The target is a DUF3024 domain-containing protein from Bacteroidota.

Target sequence: MLNLAKEFKHIISSLKILKYVNERTLFTCKVIITFYNKSTLSVKEYRFANKERKYSFHWMDKNHKMIIRWDNAEHWKNISTFPHHKHIGKNVFPTTEITLEQVLIEIEKHINRPKN

Starting nanobody (VHH), numbered sequentially along the chain: QVQLVESGGGLVQAGGSLRLSCAASGNFGYLNILGWYRQTPGSQRELVATIISFLGFFAGNTNYVDSVKGRFTISGDNAKNTVYLQMSSLKPEDTAVYYCNLRSLPFSSFRAENYWGQGTQVTVSS

Here is the predicted structure of the unmutated complex.
């Protein structure tokens, strides 16, 4: 299995850890990733002792306008994948529970596409 | 499989300096706490210093045990996946086996994995 850091270093220009907490009952991580196309990904991850996971991956263009946000906030109970969903524009779509790896794979596709 | 390879230990006079290196390789998560611990015979392994890495980027967030503050500096090299412990103003009580540790936390689960190097001896003579 490939090292995830090696897989994505070619698209990441910088990274800043805003928050890290690792205690017996709570894990919290907040990170900003800047890509070479000047888009950014805001990473928020929460894990609790009861094995509940909360996450938000917020991808923004160079002007800080949302491209896609993946999260599992419990606001969209009619979505077939509840609580997991993604935001594109004003719309909310079903998506299965997602990892940072899967988000980075999706972002990599957009960064590596030819632009003519 | 994660592998940690330590180097840089040896014999040094009190007041001297050494730099320890720990090269990390293999498959591990993208949020990692790397650190140095030390142990003398008959004692438990004690924390010396830690640094945090995310996606192979060392972000700082360093921590030190009080007895080494101002004398030891932990740092990382993003390109080499390597952590350093710069030790200065060494004292005989710094004599120990120094171990590199990596605690890896994958995003898909709450479980953390701990990996240890083989250790490198540091001996400070008076």
């Amino acid at each position: 299995m490939l090292n995830l850091a090696k897989e994505f270093k070619h698209i990441i220009s910088s990274l800043k850890i805003l928050k890290y907490v690792n205690e017996r009952t709570l894990f919290t991580c907040k990170v900003i990733i800047t890509f070479y196309n000047k888009s950014t990904l805001s990473v928020k991850e929460y894990r609790f002792a009861n094995k509940e996971r909360k996450y938000s991956f917020h991808w923004m263009d160079k002007n800080h306008k949302m491209i896609i946000r993946w999260d599992n906030a419990e606001h969209w109970k009619n979505i077939s994948t509840f609580p997991h969903h993604k935001h594109i524009g004003k719309n909310v779509f079903p998506t299965t529970e997602i990892t940072l790896e899967q988000v980075l794979i999706e972002i990599e596709k957009h960064i590596n596409r030819p632009k003519n | 499989q994660v592998q940690l390879v330590e180097s840089g230990g040896g014999l040094v006079q009190a007041g001297g300096s050494l730099r320890l290196s720990c090269a990390a390789s293999g498959n591990f998560g993208y949020l990692n706490i790397l650190g140095w611990y030390r142990q003398t015979p008959g004692s438990q392994r004690e924390l010396v210093a830690t640094i945090i890495s995310f996606l192979g980027f060392f972000a700082g967030n360093t921590n030190y045990v009080d007895s080494v503050k101002g004398r030891f500096t932990i740092s990382g090299d993003n390109a080499k996946n390597t952590v350093y412990l710069q030790m200065s103003s060494l004292k005989p009580e710094d004599t120990a086996v120094y171990y590199c540790n990596l605690r890896s936390l994958p995003f898909s689960s709450f479980r953390a994995e701990n990996y240890w190097g083989q250790g490198t001896q540091v001996t400070v003579s008076s």

All structures and changes in binding described here are a computational model's assessment of predicted interfaces, and none has been measured.

## Variant 1: F54Q

F54, in CDR2, lies against target strand residues L15, I17, C29 and V31 and helix residue L100. Changing it to glutamine is computed to be strongly unfavorable. The model cannot place this variant with confidence, probably because a polar amide is a poor partner for so hydrophobic a pocket. The parent sequence is kept.

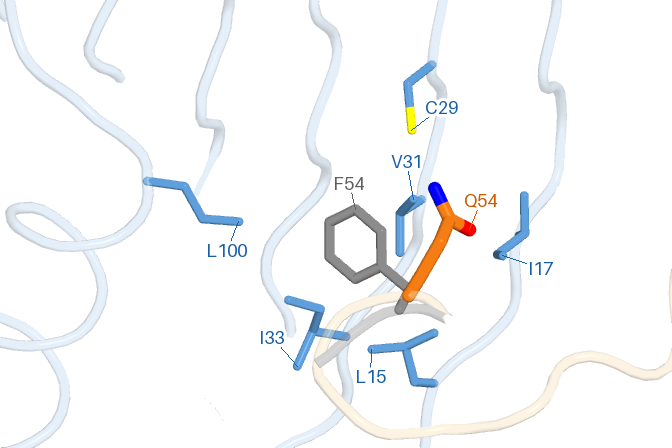
F54Q laid onto the parent's pose near target L15, I17, C29, V31 and L100, with the old side chain gray, the new one orange and target residues blue. In every panel, a dashed line is a polar contact in that particular model; some don't hold up in repeat predictions, and the text doesn't count them.

## Variant 2: F57I

Further along CDR2, F57 rests on target K9, I12 and L15. With isoleucine here, the variant ranks higher and becomes the parent sequence. I57 keeps the same partners, although binder L55 loses touch with target L15. A compact, branched side chain may fit this patch better than a ring, but the contacts alone do not explain the gain.

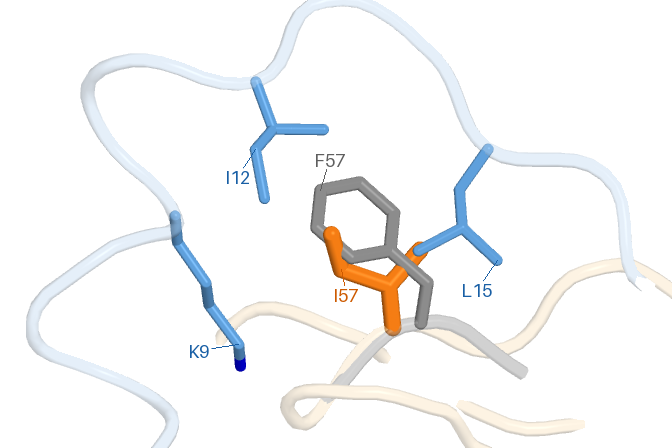
F57I with target K9, I12 and L15.

## Variant 3: L31I

L31 in CDR1 meets the aromatic rings of target Y20 and F27. The change to isoleucine is computed to be essentially neutral and is not carried forward. I31 touches the same rings, while binder F54 picks up target C29 and binder S109 loses its backbone hydrogen bond to target R47. Either isomer seems to supply the hydrophobic surface needed.

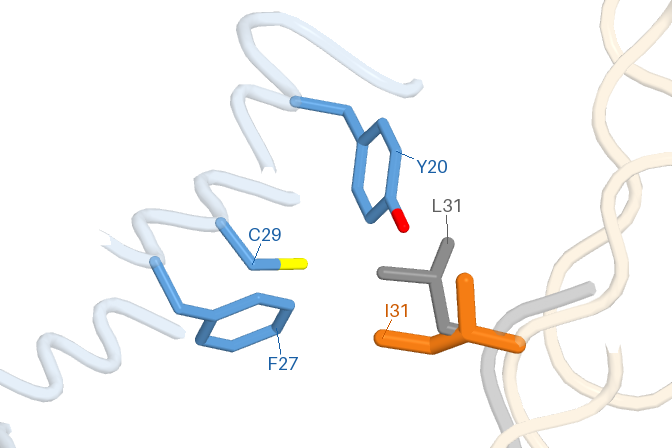
L31I with target Y20, F27 and C29.

## Variant 4: F28I

F28, also in CDR1, only grazes target N3. The isoleucine variant ranks about level with the parent sequence, which stays. I28 brushes target L2, N3 and L4 without settling against them, so this position probably contributes little.

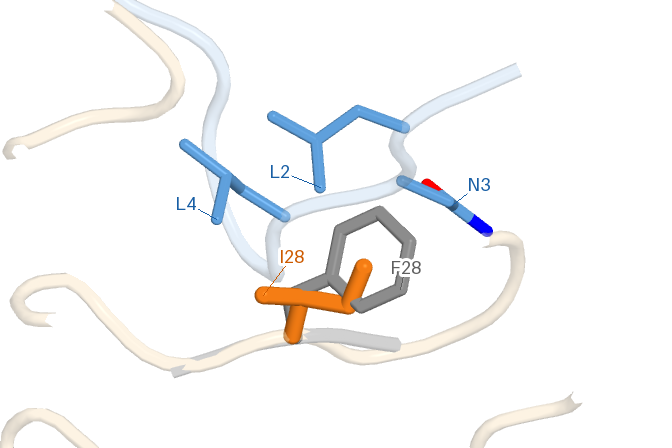
F28I with target L2, N3 and L4.

## Variant 5: S108A

S108 in CDR3 has no consistent partner on the target. The calculation is indifferent to replacing it with alanine, and the serine is retained. A108 makes only glancing contact with target R47, and the lost hydroxyl apparently had little to do at the interface.

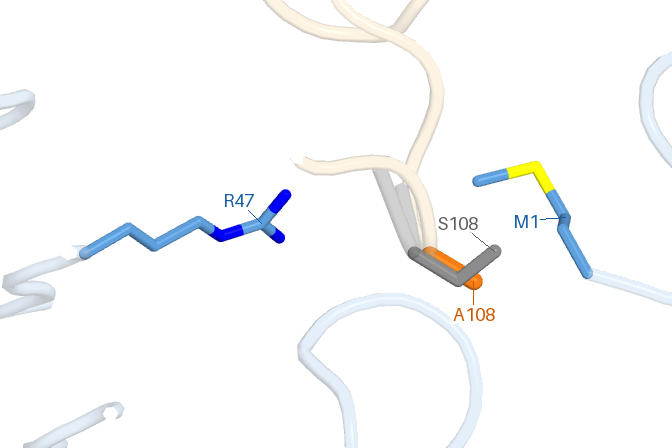
S108A with target M1 and R47.

## Variant 6: F54L

Here leucine replaces the CDR2 phenylalanine that sits among target L15, I17, V31 and L100. The change is heavily disfavored by the calculation and is dropped. No reliable binding mode emerges. Since leucine is also nonpolar, hydrophobicity alone appears insufficient, and the flat shape or reach of the ring may matter.

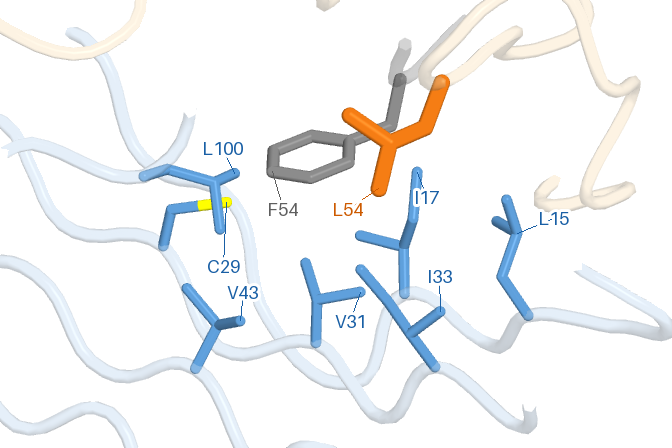
F54L with target L15, I17, C29, V31 and L100.

## Variant 7: F28I, Y30S and I57L

In CDR1, F28 skims target N3, while Y30 hydrogen-bonds to target E45 and leans on target L100. In CDR2, I57 covers target K9, I12 and L15. With all three changed, the variant ranks lower and is set aside.

I28 and L57 keep their predecessors' partners, but S30 only just reaches target L4. The binder shifts, with its L55 leaving target L104 and its L105 moving from target F27 to Y20. Losing the tyrosine is a plausible cause, since F28I alone was neutral, but Y30S cannot be separated from I57L.

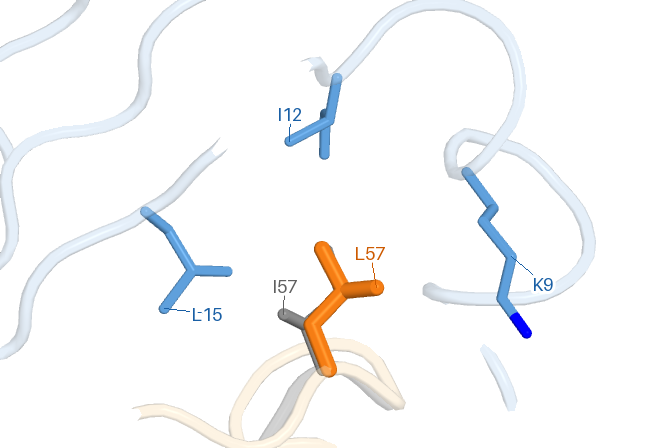
I57L with target K9, I12 and L15.

## Variant 8: F28Y, L55T and S108D

Of these binder residues, L55 in CDR2 is the one firmly engaged, against target helix residue L104. F28 brushes target N3, and S108 makes no lasting contact. The combination ranks far lower, leaving the parent sequence in place.

The model finds no convincing pose. A short, polar threonine may be unable to replace the leucine contact, though the new tyrosine or the charge of D108 could share responsibility.

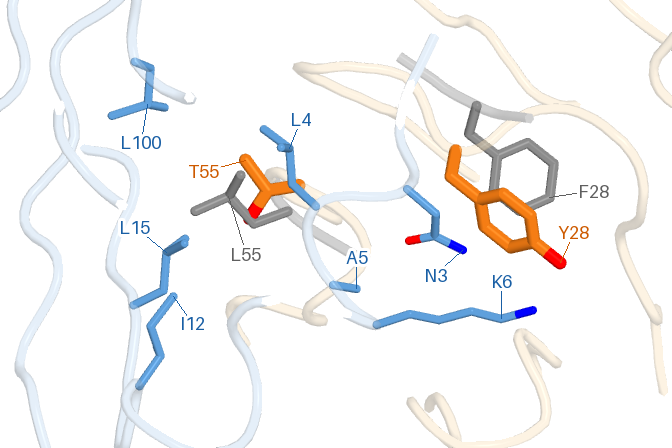
L55T and F28Y with target N3, L4, A5, I12, L15 and L100.

## Variant 9: F107L

F107 in CDR3 lays its ring against target L4, L100 and E101, and its backbone hydrogen-bonds to target R47. Leucine at this position is computed to be unfavorable and is not adopted.

L107 keeps the backbone bond but contacts target F27 in place of the ring's partners. Binder I52 also loses target Y20, N61 loses target I17, and S109 loses its bond to target R47. The larger ring may be needed to reach the helix and steady the surrounding contacts.

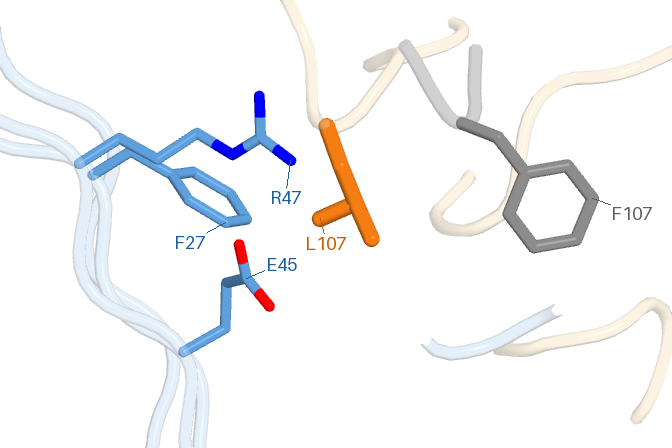
F107L, with the old binder laid onto the new pose, near target F27, E45 and R47.

## Variant 10: S109R

S109 in CDR3 engages target R47 through a backbone hydrogen bond. The calculation favors arginine here, and this variant becomes the parent sequence.

R109 preserves that bond, and binder F110 gains its own backbone bond to target R47. No steady contact appears for the new side chain, so the benefit may be indirect, through a loop conformation that presents its backbone better.

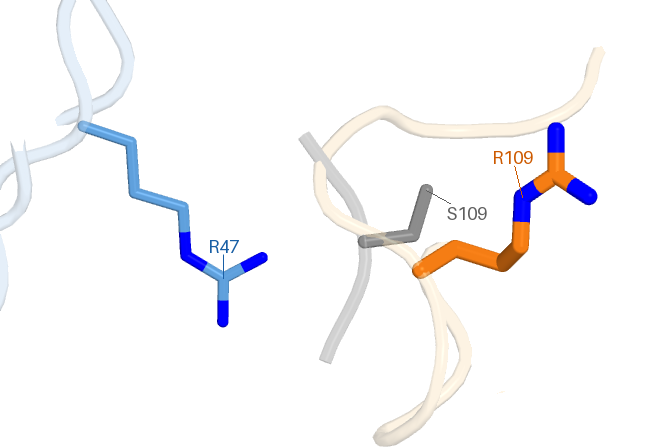
S109R with target R47.

## Variant 11: Y30S, I33T and R109S

In the current parent sequence, Y30 hydrogen-bonds to target R47 and contacts target L100, I33 in CDR1 rests on target Y20, and the R109 backbone bonds to target R47. Together the three changes are computed to be very unfavorable, and none is kept.

S30 and T33 have only marginal contact with target L4 and Y20, respectively. S109 retains the backbone bond and binder P106 adds one to target R47, but binder L55, A59 and N61 lose target I12, L15 and I17. Reduced nonpolar contact in CDR1 and reversal of the favorable S109R could both contribute.

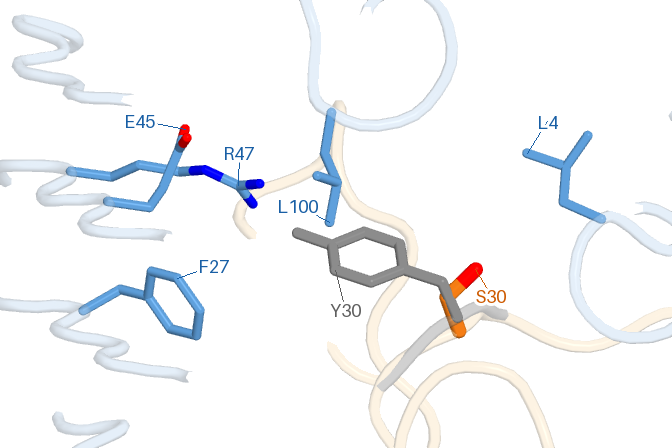
Y30S with target L4, F27, E45, R47 and L100.

## Variant 12: F28E, I33V and R111K

F28 lightly touches target N3, I33 sits on target Y20, and R111 in CDR3 hydrogen-bonds to the backbone of target loop residue R24. This variant ranks higher, so all three changes enter the parent sequence.

E28 has no persistent contact, V33 stays on target Y20, and K111 merely grazes target R24. Binder G56 also loses a backbone bond to target K9. These contacts do not account for the improvement, and no single change can take the credit.

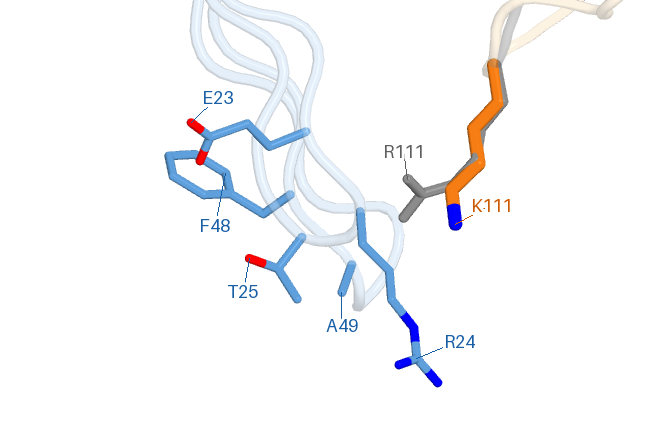
R111K with target E23, R24, T25, F48 and A49.

## Variant 13: G56L, I57L and L105N

In CDR2, G56 is just within reach of target K9, and I57 contacts target K9 and I12. In CDR3, L105 lies on target F27. The calculation strongly disfavors this set of changes, and the parent sequence stands.

L56 finds no stable partner, L57 adds target L15, and N105 hydrogen-bonds to target N22 while still touching F27. The pose shifts, costing binder Y30 its bond to target R47, F54 its contact with target C29, and L55 its contact with target I12. Losing glycine's backbone freedom or making position 105 polar might be responsible, but neither is isolated here.

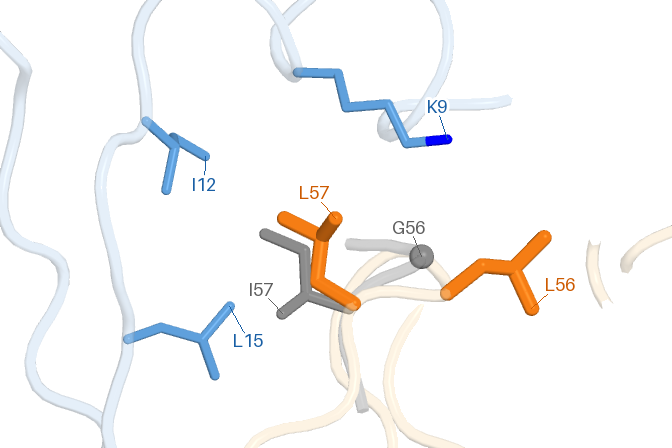
I57L and G56L with target K9, I12 and L15.

## Variant 14: F54A

Alanine removes the F54 ring from its pocket of target L15, I17, C29, V31 and L100. The variant ranks lower and is not retained.

A54 reaches only target L15 and I17, presumably leaving the rest of the pocket unfilled, and binder L55 takes over from A59 against target L15. The penalty is milder than with glutamine or leucine, though those had different parent sequences. Phenylalanine is preferred throughout, but size alone does not explain the order.

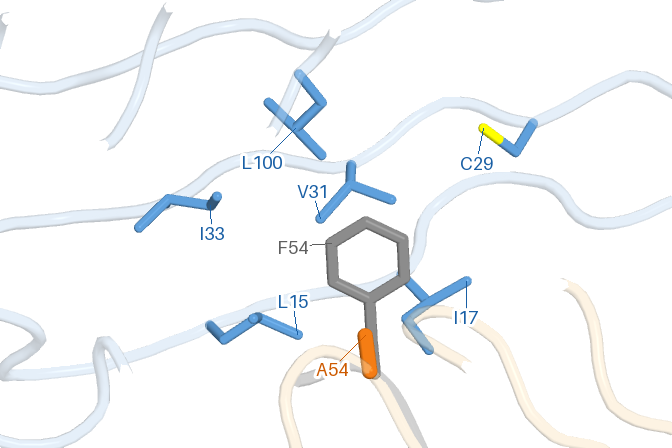
F54A with target L15, I17, C29, V31 and L100.

## Variant 15: I52W, L55M and F107V

I52 in CDR2 touches target I17 and Y20, L55 touches target I12 and L104, and F107 touches target L100 and E101. Changing them together is computed to be highly unfavorable, so the parent sequence is unchanged.

The binder adopts a different pose. W52 keeps only target I17, M55 moves to target L4 and L100, and V107 lands on target Y20 and F27. All three remain hydrophobic, which points to a mismatch of shape without showing which change matters most.

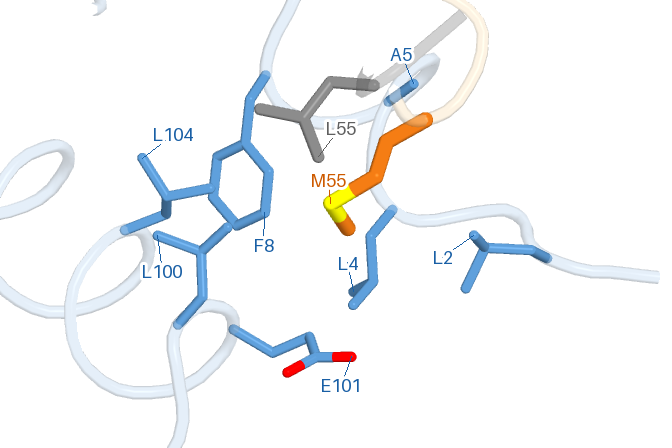
L55M with target L4, A5, F8, L100, E101 and L104.

## Variant 16: L55M

This variant changes only L55, which bridges target I12 and L104. With methionine it ranks much lower, and leucine stays.

M55 holds target L104 but exchanges I12 for A5. Binder F54 loses target C29, A59 loses target L15, and F110 loses its backbone bond to target R47. Leucine's branched shape probably seats CDR2 in a way the longer, more flexible methionine cannot. This change may also explain much of the previous result.

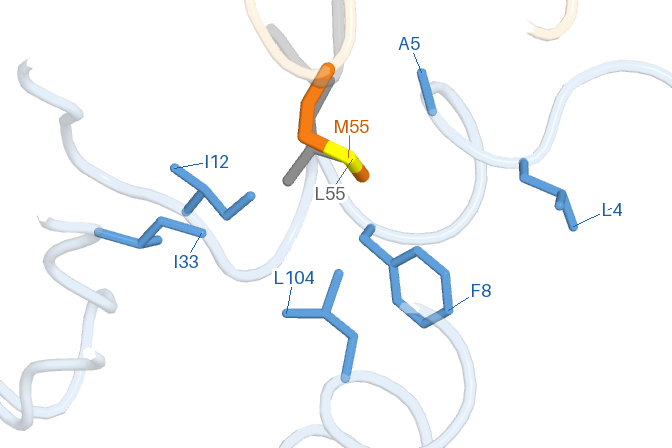
L55M with target L4, A5, F8, I12 and L104.

## Variant 17: V33F

V33 in CDR1 sits against target Y20. Phenylalanine in its place is sharply disfavored by the calculation and is discarded.

F33 still contacts target Y20, but the binder is displaced. Its F107 gains target E45 and a backbone bond to R47, while its Y30 loses target R47 and L100 and its F54 loses target C29. The ring is likely too bulky for a space that accommodates valine or isoleucine.

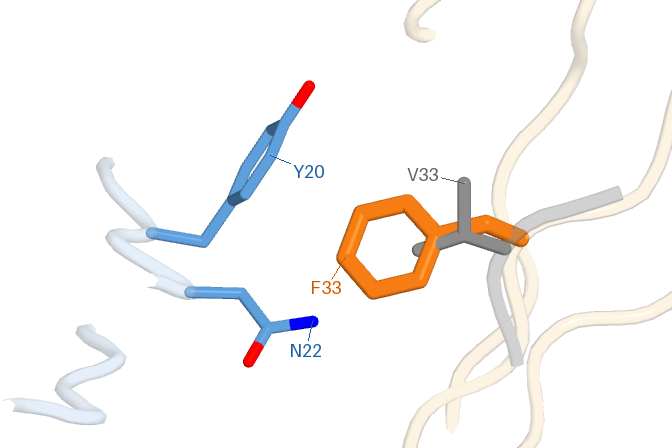
V33F with target Y20 and N22.

## Variant 18: L105D

L105 provides a nonpolar contact between CDR3 and target F27. The aspartate variant ranks far below the parent sequence and is not carried forward.

D105 leaves target F27, lying against target Y20 and hydrogen-bonding to Y20 and N22. As the pose shifts, binder L31 also loses target F27, Y30 loses target R47, and F54 loses target C29. As with asparagine in variant 13, the new hydrogen bonding seems to be poor compensation for disturbed hydrophobic packing.

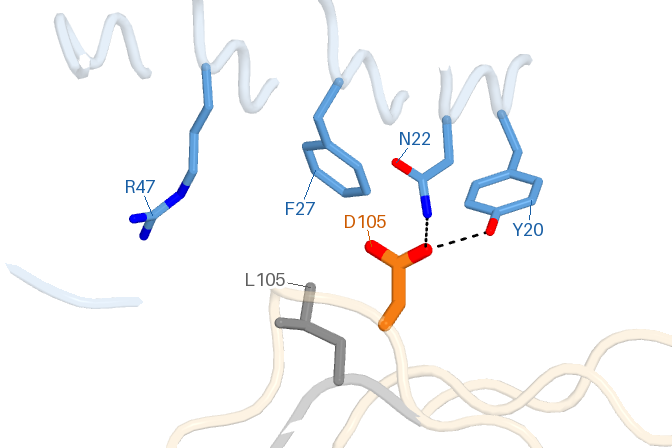
L105D with target Y20, N22, F27 and R47.

## What the target asks of a binder

The best design is variant 12, which carries F28E, I33V, F57I, S109R and R111K. It ranks far higher than the starting nanobody, and its interface is predicted with confidence.

Final sequence: QVQLVESGGGLVQAGGSLRLSCAASGNEGYLNVLGWYRQTPGSQRELVATIISFLGIFAGNTNYVDSVKGRFTISGDNAKNTVYLQMSSLKPEDTAVYYCNLRSLPFSRFKAENYWGQGTQVTVSS

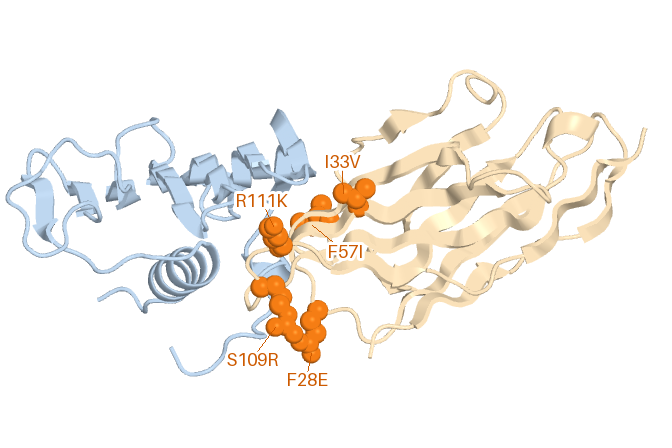
The final complex, with the target pale blue, the binder pale orange and the side chains that differ from the start as orange spheres.

The predictions favor a closely fitted hydrophobic interface. In CDR2, they call for phenylalanine at 54 in the pocket of target L15, I17, C29, V31 and L100, leucine at 55 against target I12 and L104, and isoleucine over phenylalanine at 57 beside target K9 and I12. Binder I52, A59 and framework N61 extend this surface around target I17.

Against target Y20 and F27, the calculation prefers aliphatic side chains: leucine or isoleucine at binder position 31, valine or isoleucine at 33, and leucine at 105. Binder F107 and Y30 reach target L100, although the case for Y30 rests on combined changes. Target R47 is the main polar anchor, bonding to binder Y30 and the backbone of R109 and F110, and arginine is favored over serine at 109. Binder positions 28 and 108 appear more tolerant.

The changes to avoid, by these predictions, are removing the ring at 54 or 107, adding a bulky ring at 33, and trading the leucine at 105 for a polar group. Even a conservative swap, such as F54L or L55M, can carry a large computed penalty when it alters the shape of a central side chain.